Designing a minibinder for a Mut7-C RNAse domain-containing protein

The target is a Mut7-C RNAse domain-containing protein from a Candidatus Bathyarchaeota archaeon.

Target sequence: MEKSQVSRAMEKLLSDKWGSDLKMKFVVDGMLGKLARWLRMLGYDTKYFNDMDDDEILKVASEEKRILLTRDYQFFRKASIHGVKAIFIDCETHAERLAELSRELNVRLEINIDESRCPKCNSKIRPINKEEVRDKIPESTYKTYNEFWVCIRCGQVYWKGSHWRKINNTLDKAKRIASKMEETH

Starting binder: NKEELEKMLKETEEQYEEMKEWFKNNGLDEYYDEDDEDYYDDMPFYPLGDLKQKVKELKELLKKQ

In silico complex, binder last:
């Protein structure tokens, strides 16, 4: 199969975008804790500070090159004045919020759990042998499931429970919403 | 049949209470709000709300027996 210079340039741009997308870092204000957990599951380094003031958040965003996500329009404007990239989140549902982030920033809408971060503390998670978690999870969970992950920092254990289908339904809905946004533009 | 539904309900209720206690013991109950309509989005890996919903559905099915 023959590739043109234009085709190779396009493939490089897409590859750089995906690599940059996977390396995107976020900081989220206190009203978006649930979104922070979604982004961590998707694999993004996402800081969330429940009681940090706006100036401290902006300092973190600037120094660590994080994209600010906020529902506070005044804070969004302040970030822009200070040269911090920010997205104003006005959407009502998680699927809509994730779709907007996919369109604006090319945030991935698929979870690869081996690339996920701990929803609780933002650290990396790793696979762990079932026998090692026996005393750390509900007995019914231990009897039912065979694949587990553990956060290397906080020790929280995770598994793909019965709710996993609902998670993927939300991501599928976000993909459909994002496709409609693209079609109307 | 009714006997199977009653067995499923009892087992599901036990799983729900076990998971609820596990949440409390692991400091996860700050993420759990039974009255929040979007409750399932708070802890994407844990099925506490799914267990509660399954209990509700089994109780409704038993009422129809």
């Amino acid at each position: 199969m023959e590739k043109s210079q234009v085709s190779r340039a396009m493939e490089k741009l897409l590859s750089d975008k995906w690599g940059s997308d996977l390396k995107m870092k976020f900081v989220v204000d206190g009203m978006l804790g649930k979104l922070a957990r979604w982004l961590r599951m998707l694999g993004y380094d996402t800081k969330y500070f429940n009681d940090m003031d706006d100036d401290e958040i902006l300092k973190v965003a600037s120094e660590e090159k994080r994209i600010l996500l906020t529902r506070d329009y005044q804070f969004f404007r302040k970030a822009s004045i200070h040269g911090v990239k920010a997205i104003f989140i006005d959407c009502e549902t998680h699927a809509e919020r994730l779709a907007e982030l996919s369109r604006e920033l090319n945030v991935r809408l698929e979870i690869n759990i081996d690339e996920s971060r701990c929803p609780k503390c933002n650290s990396k998670i790793r696979p762990i042998n079932k026998e090692e978690v026996r005393d750390k999870i509900p007995e019914s969970t231990y009897k039912t499931y065979n694949e587990f992950w553990v956060c290397i920092r906080c020790g929280q254990v995770y598994w793909k429970g019965s709710h996993w289908r609902k998670i993927n339904n939300t991501l599928d809905k976000a993909k459909r919403i994002a496709s409609k946004m693209e079609e109307t533009h | 049949n009714k006997e199977e539904l009653e067995k499923m309900l009892k087992e599901t209720e036990e799983q729900y209470e076990e998971m609820k206690e596990w949440f409390k013991n692991n400091g996860l109950d700050e993420y759990y709000d039974e009255d929040d309509e979007d409750y399932y989005d708070d802890m994407p890996f844990y099925p506490l709300g799914d267990l509660k919903q399954k209990v509700k559905e089994l109780k409704e099915l038993l009422k129809k027996q």

All structures here are computer models, and the effects on binding are predicted from them, not measured.

1. With Glu18Phe and Tyr31Glu, the binder may well bind the target far less avidly, according to the prediction. In the first helix, Glu18 lies against target Pro138 and hydrogen-bonds to Ser140 and the backbone of Glu139 and Ser140, which phenylalanine cannot do. Loop residue Tyr31 only grazes target Arg37 and Lys120. The variant cannot be placed reliably, and the swaps' effects cannot be separated.

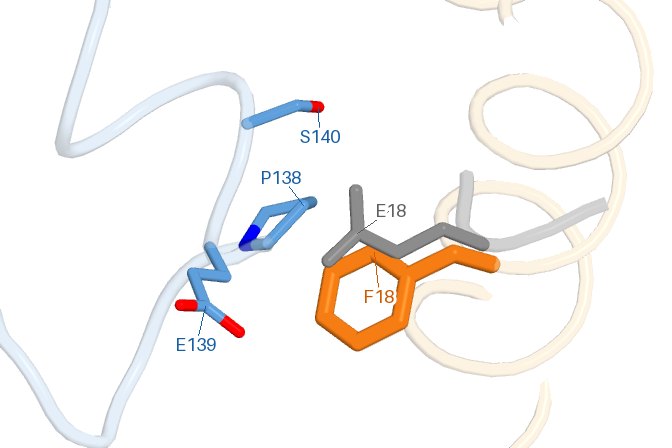
Glu18Phe, overlaid on the earlier pose, near target Pro138, Glu139 and Ser140, with the old side chain gray, the new one orange and target residues blue. These views use one predicted model apiece and draw its polar contacts as dashes; the discussion ignores those that don't recur across predictions.

2. For Glu18Asn alone, the computed verdict is strongly detrimental. Again no trustworthy pose emerges. Asparagine is polar but shorter and uncharged, so it probably cannot reproduce glutamate's bonds to the backbone at the start of the target's helix.

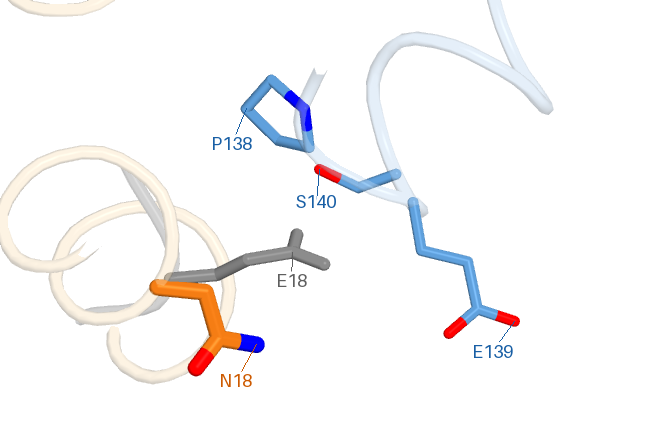
Glu18Asn, overlaid on the earlier pose, beside target Pro138, Glu139 and Ser140.

3. If Glu18Lys and Tyr46Glu are made, binding is predicted to be much poorer. Lysine might seem a good partner for target Glu139, but it cannot accept backbone hydrogen bonds. Tyr46, in the third helix, hydrogen-bonds to target Gln156 and the Val157 backbone while resting against Tyr158 and Trp159. The variant's placement is uncertain, and either swap could be responsible.

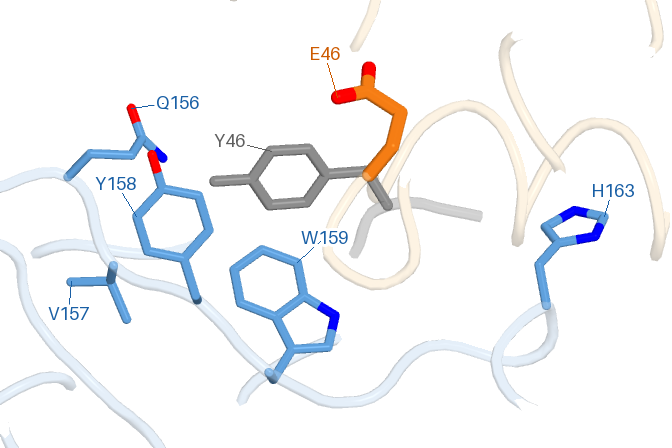
Tyr46Glu with target Gln156, Val157, Tyr158, Trp159 and His163.

4. Binding-wise, the Tyr31Trp variant is predicted to be greatly improved. Where tyrosine hardly reached the target, tryptophan settles against its Arg37 and Pro119, plausibly because the broader ring suits both arginine and proline. Binder Met43 also meets Arg37, although Asp42 loses its salt bridge there. This variant becomes the incumbent.

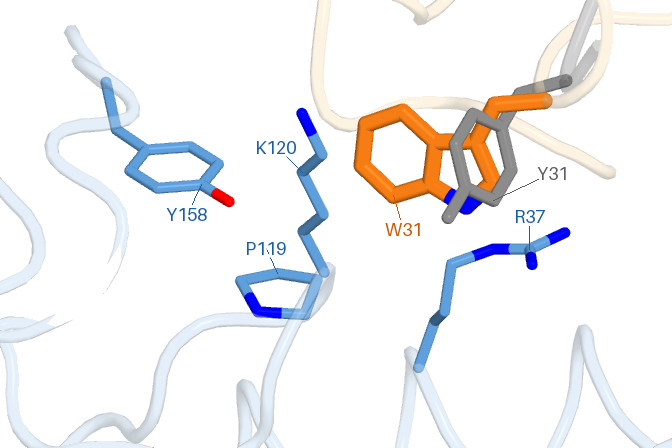
Tyr31Trp among target Arg37, Pro119, Lys120 and Tyr158.

5. Once Tyr46Lys is made, the modelled interaction is severely undermined. Tyrosine's contacts along target Gln156 to Trp159 give way to a complex with no dependable pose. Since the glutamate variant also fared badly, this site probably prefers a ring to either charge.

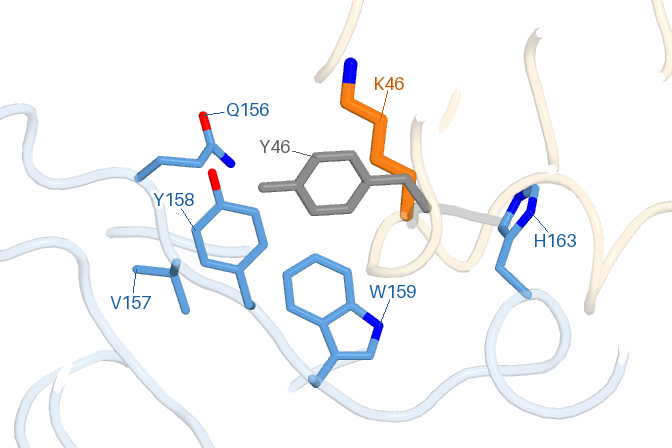
Tyr46Lys beside target Gln156 through Trp159 and His163.

6. With Asp50Glu, the binder is expected to bind about as before. In the incumbent's third helix, Asp50 only brushes target Ser162, His163 and Lys166. The longer glutamate forms a salt bridge with target Arg165, while binder Met43 loses contact with Arg37. The changes may offset each other, and Asp50 stays.

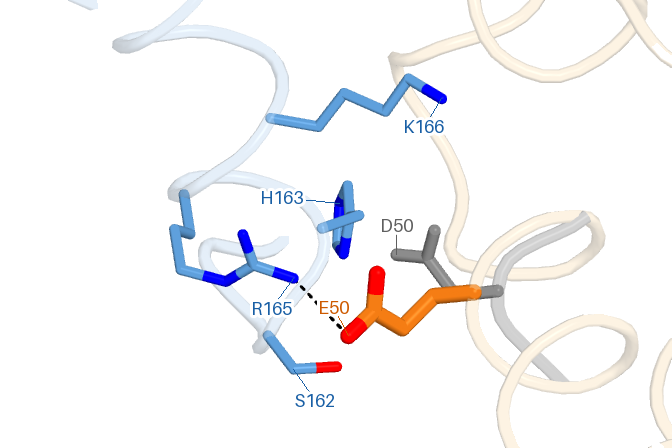
Asp50Glu near target Ser162, His163, Arg165 and Lys166.

7. For Tyr40Leu with Met43Val, the predicted verdict is beneficial. In the second helix, leucine skims target Lys166 just as tyrosine did. In the following loop, valine gives up methionine's contact with target Arg37 and finds no lasting replacement. The contacts do not explain the gain, and neither swap can be credited alone. Both join the incumbent.

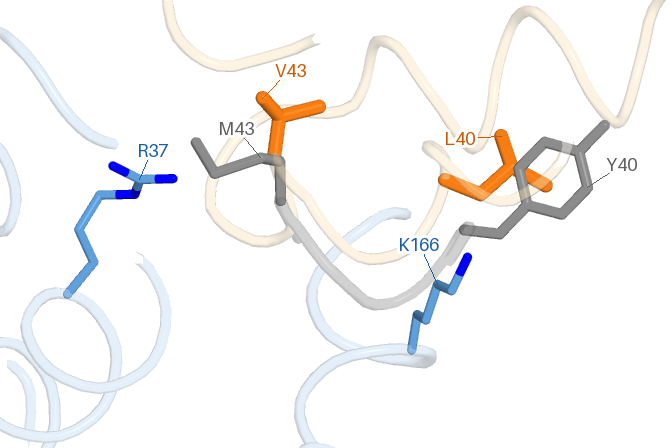
Tyr40Leu and Met43Val with target Arg37 and Lys166.

8. If Met19Gln is made, computed binding is far poorer. Met19, in the first helix, nestles against target Pro138 and Trp159. Glutamine keeps Pro138 and hydrogen-bonds to target Thr141, but leaves Trp159, and binder Pro44 and Phe45 lose target Trp38. A polar amide seems a poor substitute in this hydrophobic patch.

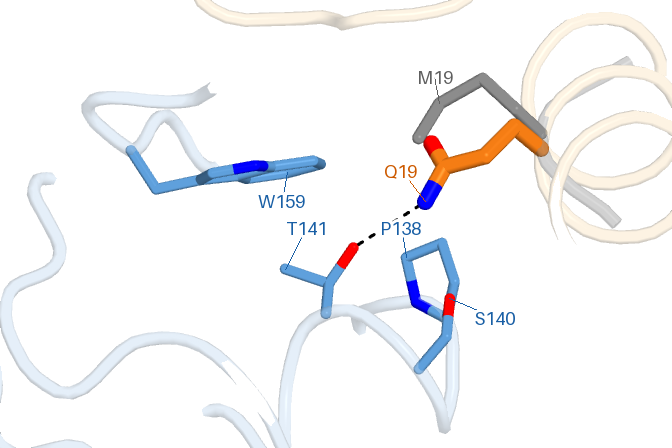
Met19Gln among target Pro138, Ser140, Thr141 and Trp159.

9. Binding-wise, the Leu40Ser variant is essentially unchanged in the prediction. Leucine's glancing contact with target Lys166 disappears and serine makes no stable one, suggesting that this side chain contributes little directly. The incumbent keeps Leu40.

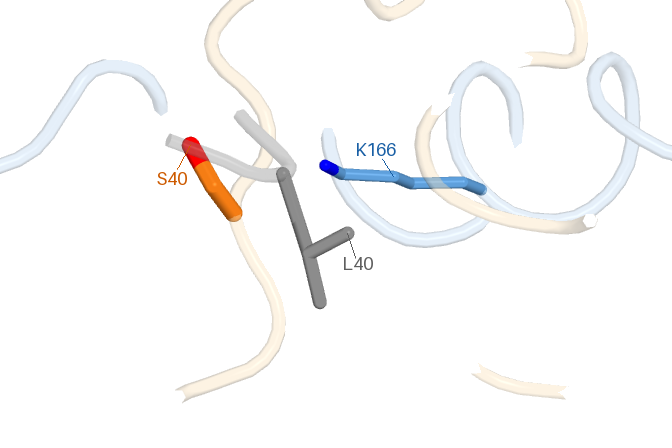
Leu40Ser near target Lys166.

10. Once Pro47Asp is made, the predicted interaction is weakened. Pro47, in the third helix, sits against target Trp159 and His163. Aspartate hydrogen-bonds to target Tyr145, Trp159 and Ser162, but neighboring contacts rearrange, with binder Leu28 leaving Lys120 and Pro44 leaving Trp38. The new bonds apparently do not repay the loss of a rigid, nonpolar ring.

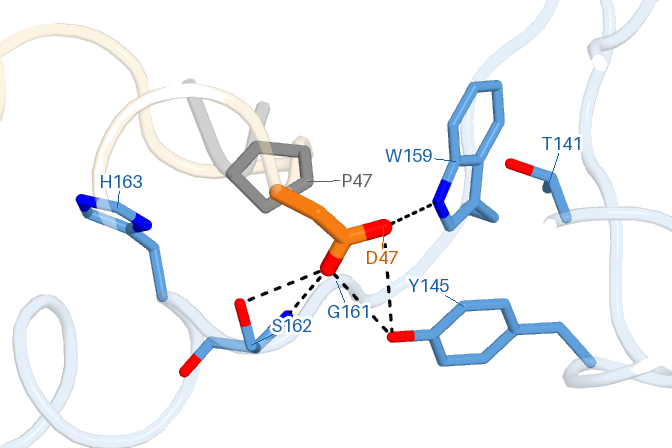
Pro47Asp among target Tyr145, Trp159, Gly161, Ser162 and His163.

11. With Asn26Asp and Pro47Glu, the modelled binder may well bind far less avidly. Asn26, in the first helix, has a backbone-mediated hydrogen bond with target Lys120, and Pro47 again gives up its place to an acid. No reliable pose results. That fits the previous trial, though Asn26Asp may contribute too.

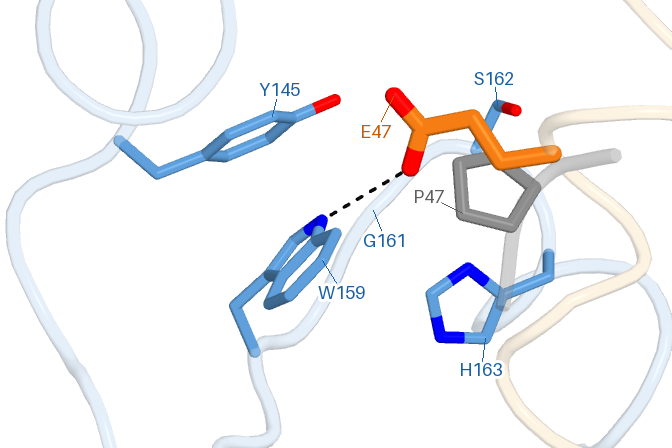
Pro47Glu near target Tyr145, Trp159, Gly161, Ser162 and His163.

12. For Leu28Met, the computed verdict is heavily detrimental. This loop leucine touches target Lys120 and Gln156, whereas methionine keeps only Gln156. Binder Phe45 also trades target Arg37, Trp38 and Ile167 for Tyr158. Both side chains are hydrophobic, so leucine's branched shape is probably what matters.

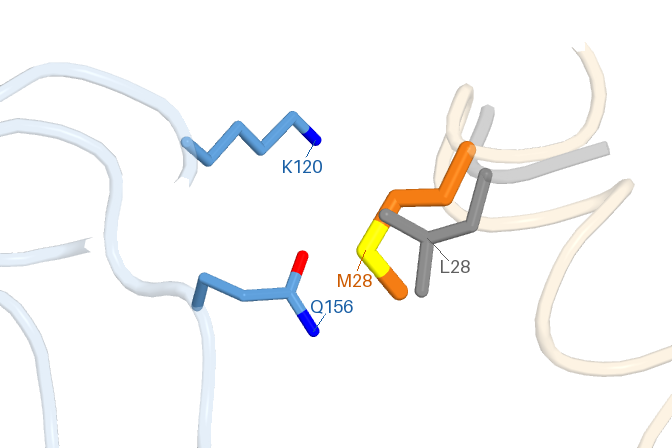
Leu28Met with target Lys120 and Gln156.

13. If Pro44Gln is made, binding is predicted to be better. The loop proline rests on target Trp38, while glutamine lies along target Lys120 and hydrogen-bonds to its backbone and to Tyr158. The pose shifts: binder Asp38 gains a backbone hydrogen bond with Lys34, and Trp31 leaves Pro119. The gain may reflect both the amide's bonds and the new seating. This is the new incumbent.

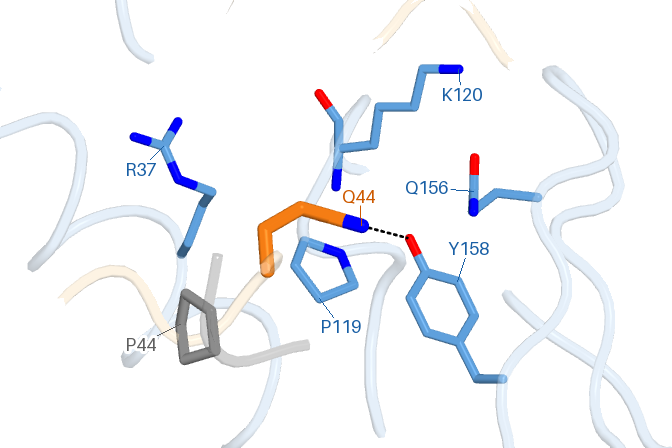
Pro44Gln, with the old binder overlaid on the new pose, among target Arg37, Pro119, Lys120, Gln156 and Tyr158.

14. Binding-wise, the Asp38Glu variant is predicted to be impaired. In the second helix, either acid makes a salt bridge and a backbone hydrogen bond with target Lys34, so local contacts do not explain it. Binder Gln44 does lose its bond to target Tyr158, perhaps because the longer acid nudges the binder.

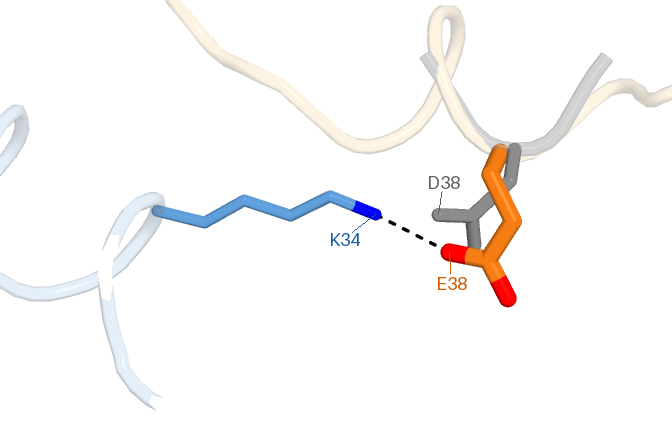
Asp38Glu beside target Lys34.

15. Once Met19Gln is made in the current incumbent, the computed interaction is again badly undermined. Glutamine keeps target Pro138 and loses Trp159, this time without bonding to Thr141. Losing the same contact in both backgrounds suggests that methionine's reach to Trp159 is important.

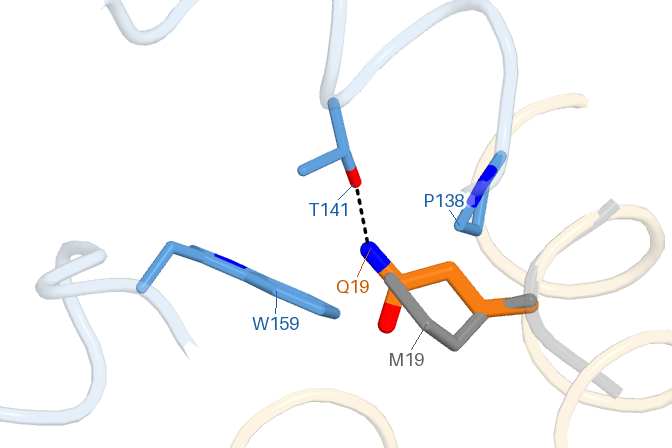
Met19Gln near target Pro138, Thr141 and Trp159.

16. With Leu40Gly, the binder is expected to bind much less avidly. Leucine's faint contact with target Lys166 goes, but serine lost that earlier at no evident cost. More likely, flexible glycine loosens the second helix: binder Asp38 lets go of target Lys34, and Asp41 loses its backbone hydrogen bond with His94.

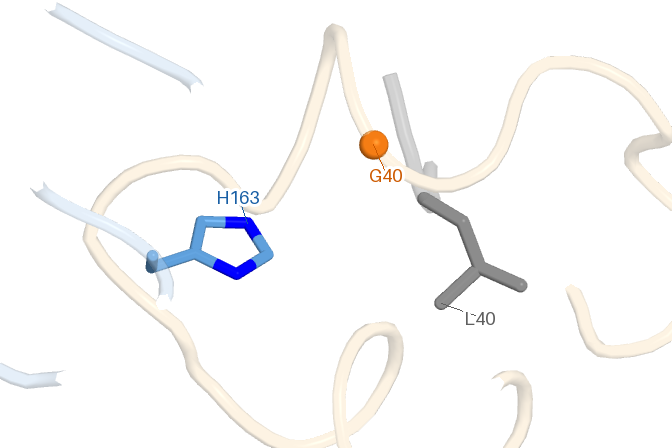
Leu40Gly, with the old binder overlaid on the new pose, shown with target His163.

The best design overall is the incumbent from trial 13, carrying Tyr31Trp, Tyr40Leu, Met43Val and Pro44Gln. It is predicted to bind far better than the starting binder, with a confidently modelled interface.

Final binder: NKEELEKMLKETEEQYEEMKEWFKNNGLDEWYDEDDEDYLDDVQFYPLGDLKQKVKELKELLKKQ

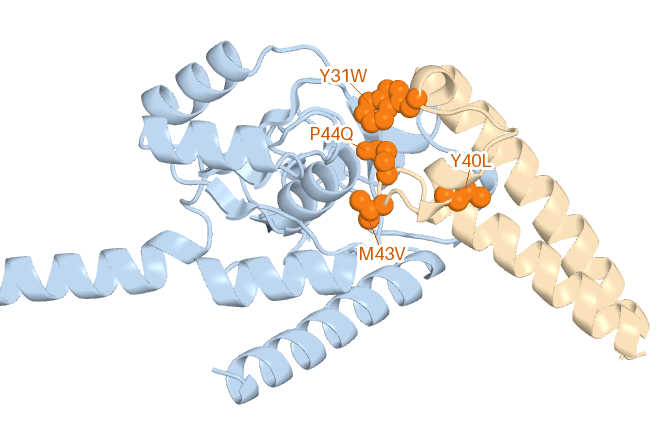
The whole final complex, with the target pale blue, the binder pale orange and side chains that differ from the start as orange spheres.

Against the target's Pro138 and Trp159 patch, the predictions favor methionine at binder position 19, with Trp22 alongside and glutamate at 18 bonding to the Glu139 and Ser140 backbone. Around target Arg37 and Lys120, they favor tryptophan at 31, leucine at 28 and glutamine at 44, which also bonds to Tyr158. Aspartate at 38 pairs with target Lys34.

Near target His163, the predictions favor proline at 47 and tyrosine at 46, which in the final model also meets Trp38, Lys166 and Ile167, though it was not varied in that pose. Position 50 tolerates either acid, and 40 tolerates leucine or serine.

The models argue against replacing Glu18, placing charges at 46 or acids at 47, and putting glutamine at 19 or glycine at 40. Even conservative swaps at 28 and 38 are disfavored, and a new hydrogen bond seems a poor trade when it costs close nonpolar contact.